# Refining a minibinder against a tetratricopeptide repeat protein

The target is a tetratricopeptide repeat-containing protein from Sphingobacteriaceae, and the sequence used here may be a single domain of it.

Target sequence: MIIFEGSRVDKFKYCNMSNRIEELTVFLQESPKDPFLKYALTMEYRKMGDVVKTRAGFEELVRDHADYVGTYYHYAKFLEEQQEKEEALLIYQKGMEIAQQKRNRHAYGELLGAYNLALGVSEDDDWDD

Starting minibinder, 63 residues: SPAERIERLRRRIAAVGQIYLELKEAASEPDASAFTTIMIEDAEDTLESYLEELRAAIEAEQQ

Folding the sequences together gives this model.
């Protein structure tokens, strides 16, 4: 519904996203150890296409909230988008380890599937299948 | 101040509630991943925690 205000056309959406980003940033100042808020802020930056802040957000989540299983699938997918396949595979593996420790079979299966897809795709043959 | 804390908690609950509703919408898609459901559960736990904090703050102010 609300796509943008204050700007025409495409910039309309950025105004709404900026407001939520500002709110989440303030909330994190009050609760800096809340992994859901950091995840939410990171995903807002990802929607904006802000690669630098997206990467920083995921790095912080892994560093400070290593047991937050929701991070690893999205972070690895982001790394694939950035053409960082080797690091993406490492992140998938770490996520599988965390999912196993938490006995979360569903998360483990999703991470394993994404890992195998990324691993089995050669640099030159992505589209043959 | 206590009143400012209550207002900040209300704003936080509203913002996270909007994110929760967006996750619920995403989960209704045929190709939604299991991680959407995991994030919904995390949002619910987060909201429950904030609501408890809000209730306690309101009770403390009314003392």
């Amino acid at each position: 519904m609300i796509i943008f205000e204050g700007s025409r056309v495409d910039k309309f959406k950025y105004c709404n996203m900026s407001n939520r980003i500002e709110e989440l940033t303030v909330f994190l100042q009050e609760s800096p150890k809340d992994p859901f808020l950091k995840y939410a802020l990171t995903m807002e930056y990802r929607k904006m296409g802000d690669v630098v802040k997206t990467r920083a957000g995921f790095e912080e989540l892994v560093r400070d909230h290593a047991d937050y299983v929701g991070t690893y699938y999205h972070y690895a997918k982001f790394l694939e988008e950035q053409q960082e396949k080797e690091e993406a595979l490492l992140i998938y593996q770490k996520g599988m380890e965390i999912a196993q420790q938490k006995r979360n079979r569903h998360a483990y299966g999703e991470l394993l599937g994404a890992y195998n897809l990324a691993l089995g795709v050669s640099e030159d043959d992505d589209w043959d299948d | 101040s206590p009143a400012e804390r209550i207002e900040r908690l209300r704003r936080r609950i509203a913002a996270v509630g909007q994110i929760y509703l967006e996750l619920k919408e995403a989960a209704s898609e045929p190709d939604a991943s299991a991680f959407t459901t995991i994030m919904i559960e995390d949002a619910e736990d987060t909201l429950e925690s904030y609501l408890e904090e809000l209730r306690a703050a309101i009770e403390a102010e009314q003392q």

The site on the target is mostly helical. The binder's first helix lies against target Arg20, Phe27, Glu30 and Phe36. Its second helix also meets Phe36 and extends across target Tyr39, Tyr68, Gly70, Tyr73, Ala107 and Glu110.

All structures here are computer models, and the effects on binding are predicted from them, not measured. Each design mutates the best binder so far, called the template.

## 1. p.Ala15Val

Binder Ala15, in the first helix, rests against target Phe27. The p.Ala15Val variant is predicted to bind more avidly than the starting template.

Valine keeps that contact and also reaches target Glu23 and Leu24, so its branched side chain probably fills space that alanine leaves empty. This design becomes the template.

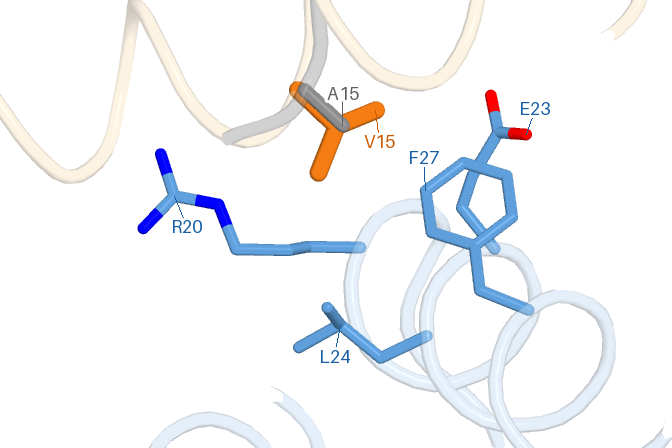
Close-up of p.Ala15Val, with the old side chain in gray, the new one in orange, and target Arg20, Glu23, Leu24 and Phe27 in blue. These views use one predicted model apiece and draw its polar contacts as dashes; the description keeps to bonds found in a majority of the models.

## 2. p.Ala34Tyr

Binder Ala34 begins the second helix and touches target His106 and Glu110. For p.Ala34Tyr, predicted binding is essentially unchanged.

Tyrosine adds contact with target Ala107 and a hydrogen bond to Asn104, while its backbone bonds to Glu110. These gains may only repay the cost of taking polar groups out of water. The template keeps alanine.

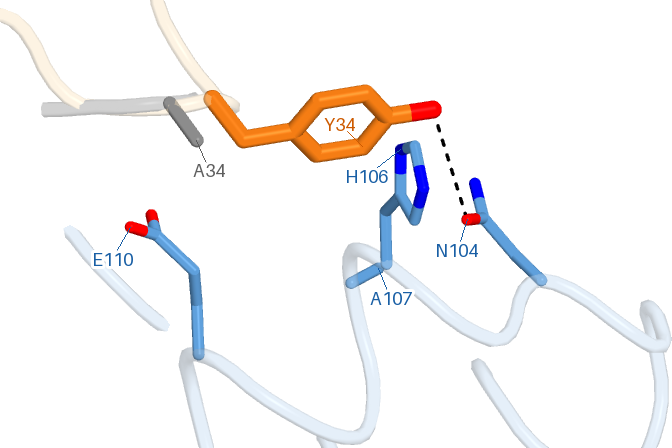
Close-up of p.Ala34Tyr with target Asn104, His106, Ala107 and Glu110.

## 3. p.Arg12Met

Binder Arg12, in the first helix, lies against target Phe27, forms a salt bridge with Glu30, and hydrogen-bonds to Ser31 and the Phe27 backbone. If the binder takes on p.Arg12Met, its engagement is expected to be impaired.

Methionine retains only the packing against Phe27. It can imitate arginine's nonpolar stem, which suggests that the charged tip is what is missed. Arginine stays.

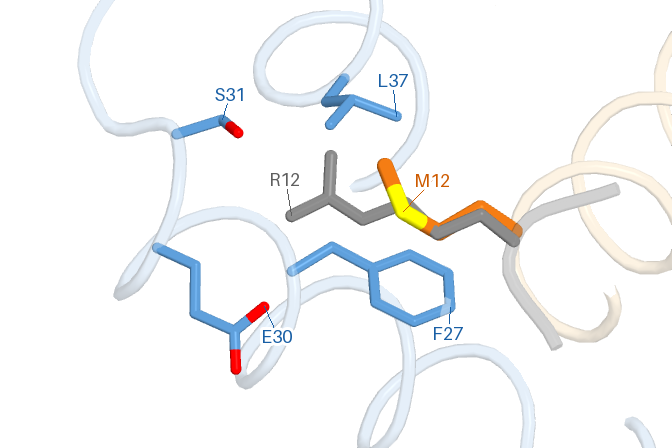
Close-up of p.Arg12Met with target Phe27, Glu30, Ser31 and Leu37.

## 4. p.Asp42Ser and p.Ala43Val

In the binder's second helix, Asp42 touches target Phe36 and Tyr68 and hydrogen-bonds to the latter, while Ala43 meets Phe36. For this pair, we'd expect binding to be much weaker than the template's.

Serine keeps the hydrogen bond but loses the packing on both rings, and valine still touches Phe36. Lost packing, crowding by valine or both could be responsible, and this design alone cannot separate them. Neither mutation is kept.

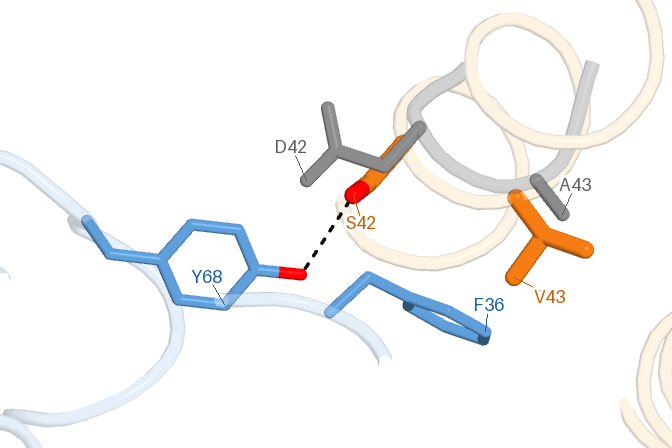
Close-up of p.Asp42Ser and p.Ala43Val with target Phe36 and Tyr68.

## 5. p.Val15Ala and p.Ile19Ala

Binder Val15 contacts target Glu23, Leu24 and Phe27. One turn along, binder Ile19 contacts target Arg20 and Leu24. The double alanine variant is predicted to bind far less avidly than the template.

No reliable bound arrangement emerges, so new contacts cannot be described. Trimming both side chains plausibly removes a hydrophobic anchor for the first helix. The template is unchanged.

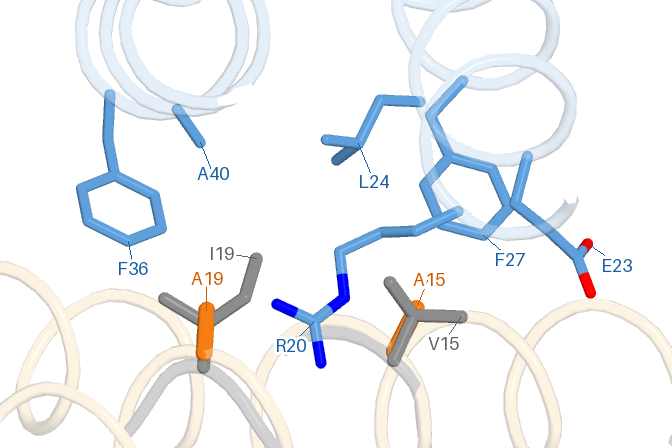
The p.Val15Ala and p.Ile19Ala variant laid onto the template's pose, with target Arg20, Glu23, Leu24 and Phe27.

## 6. p.Ala34Pro

This mutation returns to binder Ala34, beside target His106 and Glu110. For p.Ala34Pro, modelled binding deteriorates.

Proline only grazes those residues, and binder Ile19 loses contact with target Leu24. Since the larger tyrosine is tolerated here, proline's rigid backbone is a likelier cause than its size. Alanine stays.

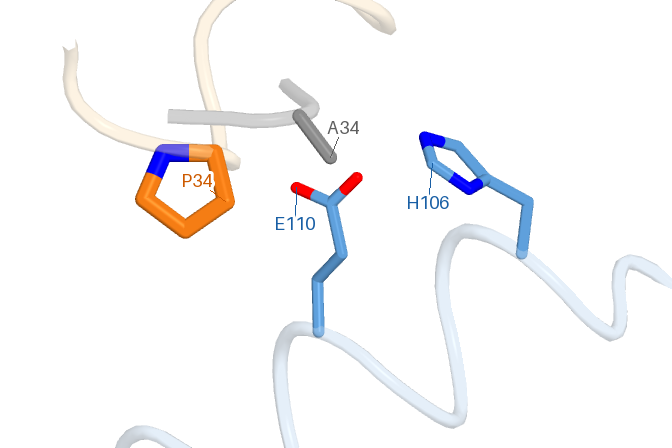
Close-up of p.Ala34Pro with target His106 and Glu110.

## 7. p.Arg12Tyr

Binder Arg12 links target Phe27, Glu30 and Ser31. If the binder takes on p.Arg12Tyr, its engagement is predicted to be severely impaired.

Tyrosine leans on Phe27 and Glu30 but makes none of arginine's polar bonds, and binder Val16 parts from target Phe36. A neutral ring seems a poor replacement for a flexible cation beside glutamate. The mutation is dropped.

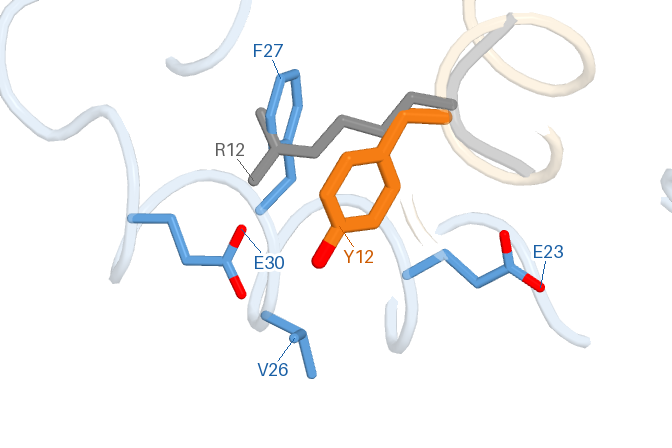
Close-up of p.Arg12Tyr, the old binder laid onto the new pose, with target Glu23, Val26, Phe27 and Glu30.

## 8. p.Arg12Thr

Threonine now replaces binder Arg12, the partner of target Phe27, Glu30 and Ser31. For p.Arg12Thr, we'd expect binding to be much weaker than the template's.

Threonine touches only Phe27. Binder Arg8 settles against target Glu30, but binder Ile19 loses target Arg20 and Leu24. The short side chain probably cannot reach arginine's polar partners, letting the helix shift. The template keeps arginine.

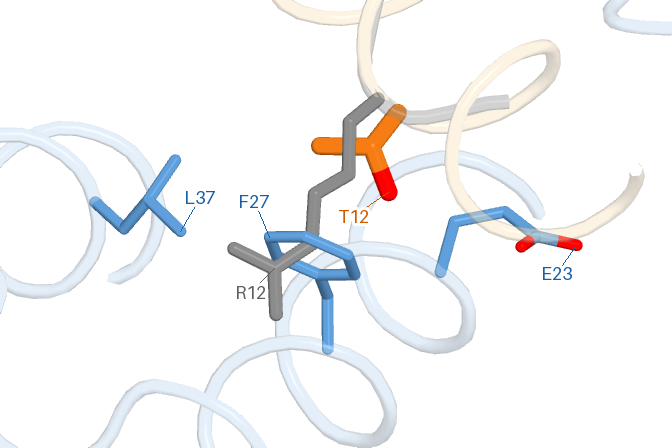
Close-up of p.Arg12Thr, the old binder laid onto the new pose, with target Glu23, Phe27 and Leu37.

## 9. p.Val16Thr

Binder Val16, in the first helix, sits against target Phe36. The p.Val16Thr variant is predicted to bind far less avidly than the template.

Threonine touches the same ring, so the contacts do not explain the drop. It has nearly valine's shape, but trades a methyl for a hydroxyl that may be costly to bury. Valine stays.

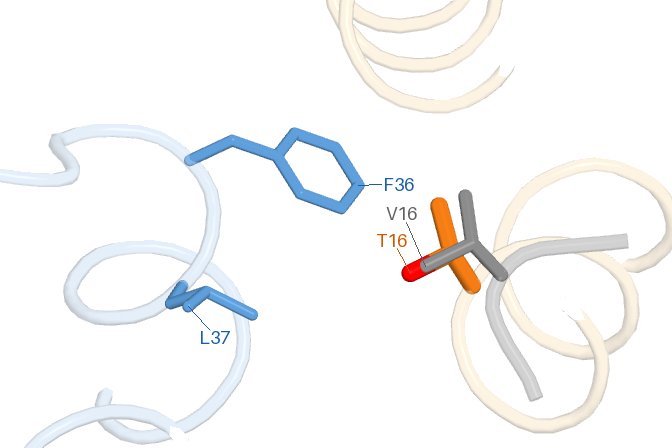
Close-up of p.Val16Thr with target Phe36 and Leu37.

## 10. p.Ala43Val

Binder Ala43, which touches target Phe36, now changes alone. For p.Ala43Val, predicted binding deteriorates.

Valine still meets Phe36, but binder Asp42 no longer does, suggesting that the added bulk disturbs its neighbor. The loss is smaller than in design 4, implying that p.Asp42Ser contributes to the drop there. The template is unchanged.

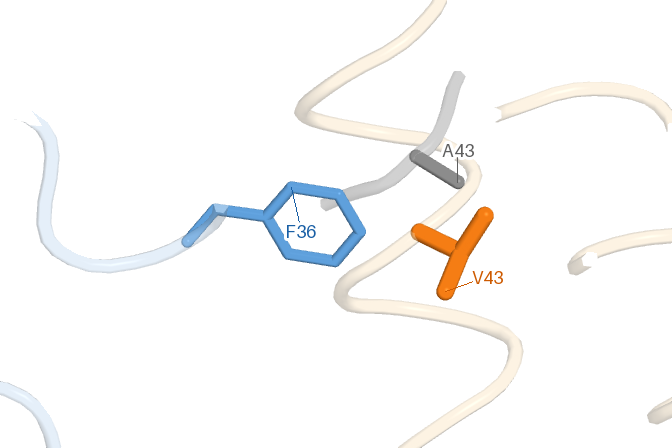
Close-up of p.Ala43Val with target Phe36.

## 11. p.Phe35Trp

Binder Phe35, in the second helix, nestles among target Val69, Gly70, Tyr73, Ala107, Glu110 and Leu111. If the binder takes on p.Phe35Trp, its engagement is expected to be enhanced.

Tryptophan keeps all these neighbors and hydrogen-bonds to the Gly70 backbone. Its larger ring probably fills the pocket more completely, perhaps helped by that bond. This design becomes the template.

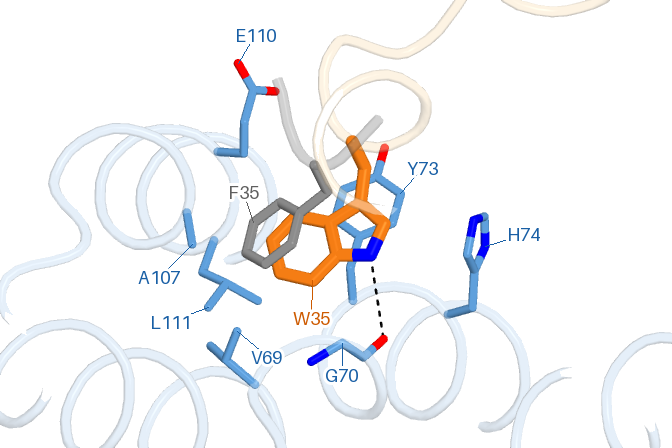
Close-up of p.Phe35Trp with target Val69, Gly70, Tyr73, Ala107, Glu110 and Leu111.

## 12. p.Ile38Met and p.Met39Tyr

In the second helix, binder Ile38 contacts target His106 and Ala107, and binder Met39 contacts target Phe36, Tyr39 and Gly70. For this pair, we'd expect binding to be much weaker than the template's.

The new methionine leaves both of isoleucine's partners and merely brushes target Gly70. The new tyrosine keeps the two aromatic contacts but loses Gly70, and binder Arg11 comes away from target Phe27. Poorer fit is a plausible cause, though neither mutation can be singled out. Both are dropped.

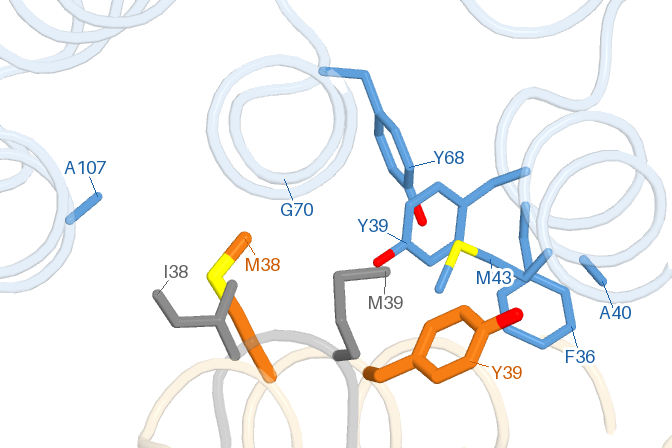
Close-up of p.Ile38Met and p.Met39Tyr with target Phe36, Tyr39, Gly70 and Ala107.

## 13. p.Gln18Glu

Binder Gln18, in the first helix, scarcely reaches target Arg20. The p.Gln18Glu variant is predicted to bind about as well as the template.

Glutamate forms a salt bridge with Arg20 and touches target Phe12 and Cys15. The attraction may be offset by the cost of stripping water from the charges. Glutamine stays.

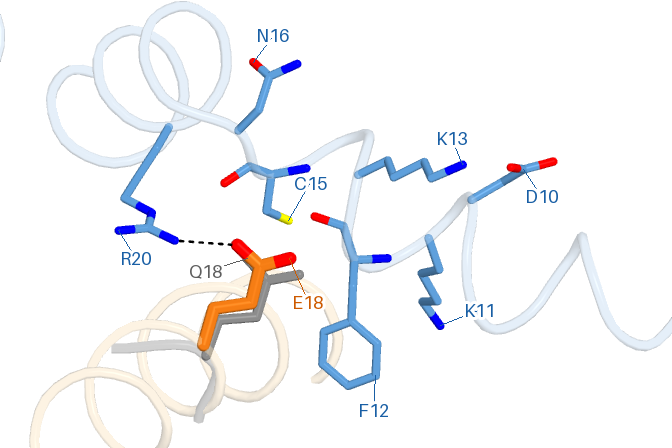
Close-up of p.Gln18Glu with target Phe12, Cys15 and Arg20.

## 14. p.Ala43Gly

This mutation removes the methyl group of binder Ala43, next to target Phe36. For p.Ala43Gly, modelled binding remains about the same.

Glycine hardly touches the ring. Binder Tyr50 gains a hydrogen bond to target Asp34, while other contacts lapse, including binder Met39 with target Phe36. These shifts may balance, and the methyl appears dispensable. The template nevertheless keeps alanine.

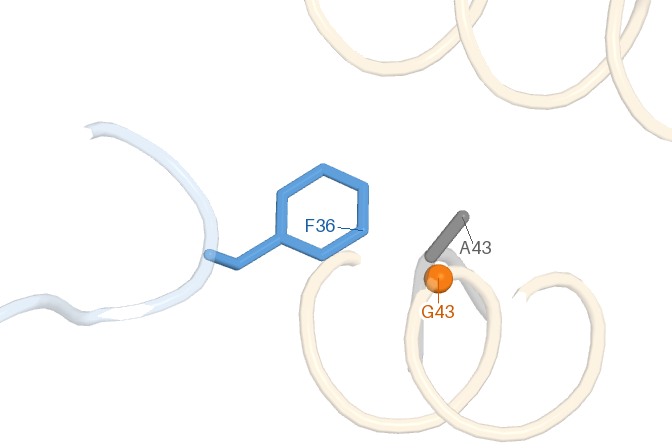
Close-up of p.Ala43Gly with target Phe36.

## 15. p.Ala43Arg and p.Tyr50Ser

Binder Ala43 meets target Phe36, while binder Tyr50, farther along the second helix, skims target Asp34 and Leu37. If the binder takes on both mutations, its engagement is predicted to be severely impaired.

Arginine touches target Phe36, but binder Met39 and Asp42 lose that ring, and serine makes no lasting contact. Crowding at position 43 would fit the valine result, although losing the tyrosine may also matter. Neither mutation is kept.

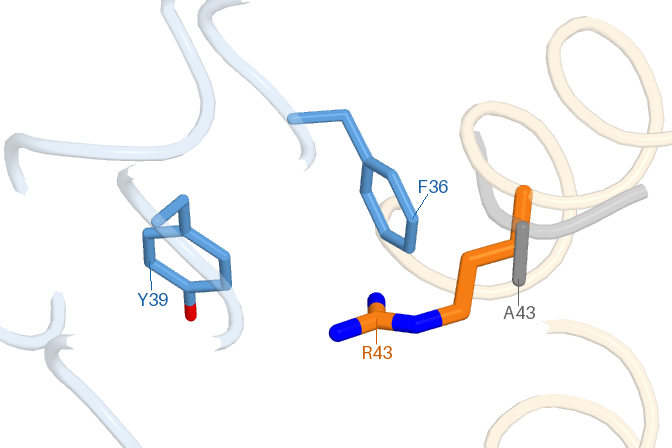
Close-up of p.Ala43Arg with target Phe36 and Tyr39.

## 16. p.Met39Glu and p.Asp42Met

Binder Met39 lies against target Phe36, Tyr39 and Gly70. Binder Asp42 touches target Phe36 and Tyr68, hydrogen-bonding to the latter. For this pair, we'd expect binding to be stronger than the template's.

Glutamate touches and hydrogen-bonds to target Tyr39, while the new methionine spreads across target Phe36, Tyr39, Tyr68 and Gly70. Binder Thr37 and Tyr50 pick up target His106 and Asp34, respectively. In the first helix, Val15 loses target Glu23 and Leu24, and Arg12 loses its bond to the target backbone.

Exchanging the acidic and nonpolar positions probably suits this aromatic patch, but the credit belongs to the pair. This design becomes the template.

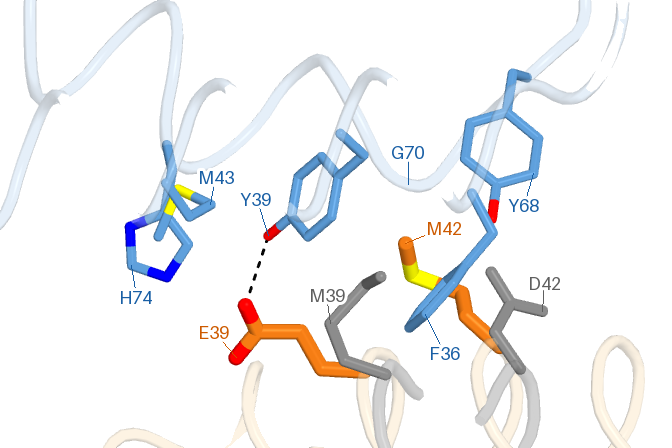
Close-up of p.Met39Glu and p.Asp42Met with target Phe36, Tyr39, Tyr68 and Gly70.

## 17. p.Arg8Thr

Binder Arg8, in the first helix, forms a salt bridge with target Glu30. The p.Arg8Thr variant is predicted to bind about as well as the template.

Threonine is almost out of reach of Glu30. Target Glu23 loses a salt bridge with binder Arg11 but regains binder Val15. Arg8 may be expendable because binder Arg12 already pairs with Glu30. The template is unchanged.

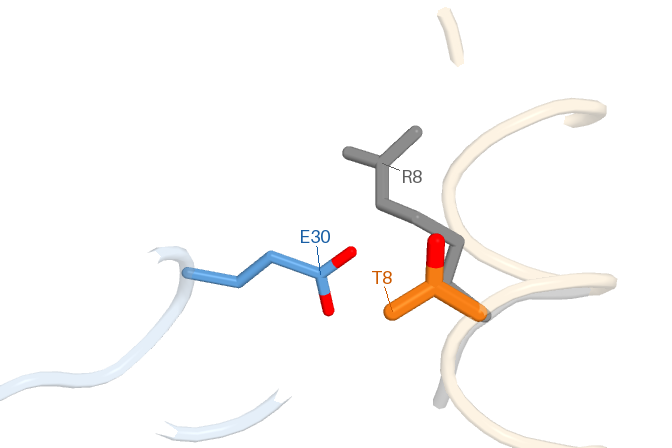
Close-up of p.Arg8Thr with target Glu30.

## 18. p.Trp35Leu

Binder Trp35 sits among target Gly70, Tyr73, Ala107, Glu110 and Leu111. For p.Trp35Leu, predicted binding deteriorates sharply.

Leucine reaches only Tyr73, and binder Ile38 loses target His106. It is probably too small for a pocket that phenylalanine and tryptophan both span. Tryptophan stays.

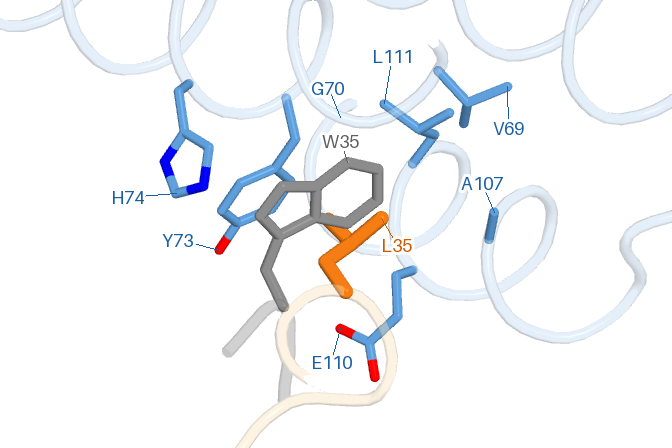
Close-up of p.Trp35Leu with target Gly70, Tyr73, Ala107, Glu110 and Leu111.

## What this target wants from a binder

The best binder is design 16, which carries p.Ala15Val, p.Phe35Trp, p.Met39Glu and p.Asp42Met. It is predicted to bind far better than the starting design, and its interface is modelled with confidence.

Final sequence: SPAERIERLRRRIAVVGQIYLELKEAASEPDASAWTTIEIEMAEDTLESYLEELRAAIEAEQQ

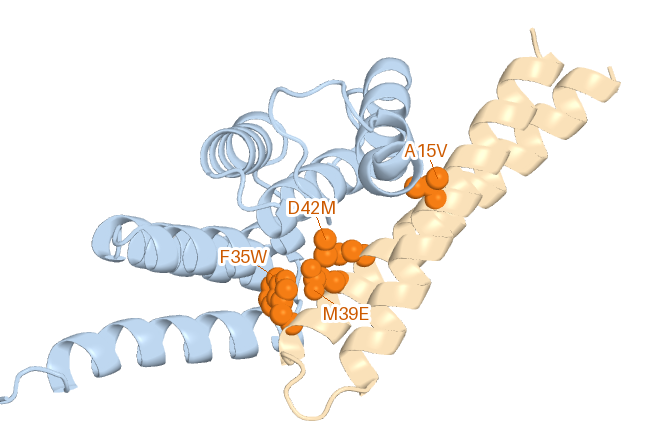
The final complex, with the target in pale blue, the binder in pale orange, and side chains that differ from the start as orange spheres.

On the binder's first helix, the predictions favor arginine at 12, where one side chain covers target Phe27 and bonds to Glu30 and Ser31. Beside it they favor branched nonpolar residues: valine at 15 against target Phe27, valine at 16 against Phe36, and probably isoleucine at 19, which is tested only in a pair.

On the second helix, they favor a large aromatic at 35, ideally tryptophan. Its hydrogen bond is absent from the final model, so filling the pocket seems the more durable feature. They also favor glutamate at 39 together with methionine at 42, facing the target's aromatic patch, and a residue as small as alanine or glycine at 43.

The predictions argue against losing arginine's polar tip at 12, placing a hydroxyl at 16, trimming 15 and 19 together, introducing proline at 34, shrinking 35, pairing methionine at 38 with tyrosine at 39, or enlarging 43. Polar contacts at 8, 18 and 34 make little predicted difference, so an extra salt bridge or hydrogen bond is not in itself a reason to keep a mutation.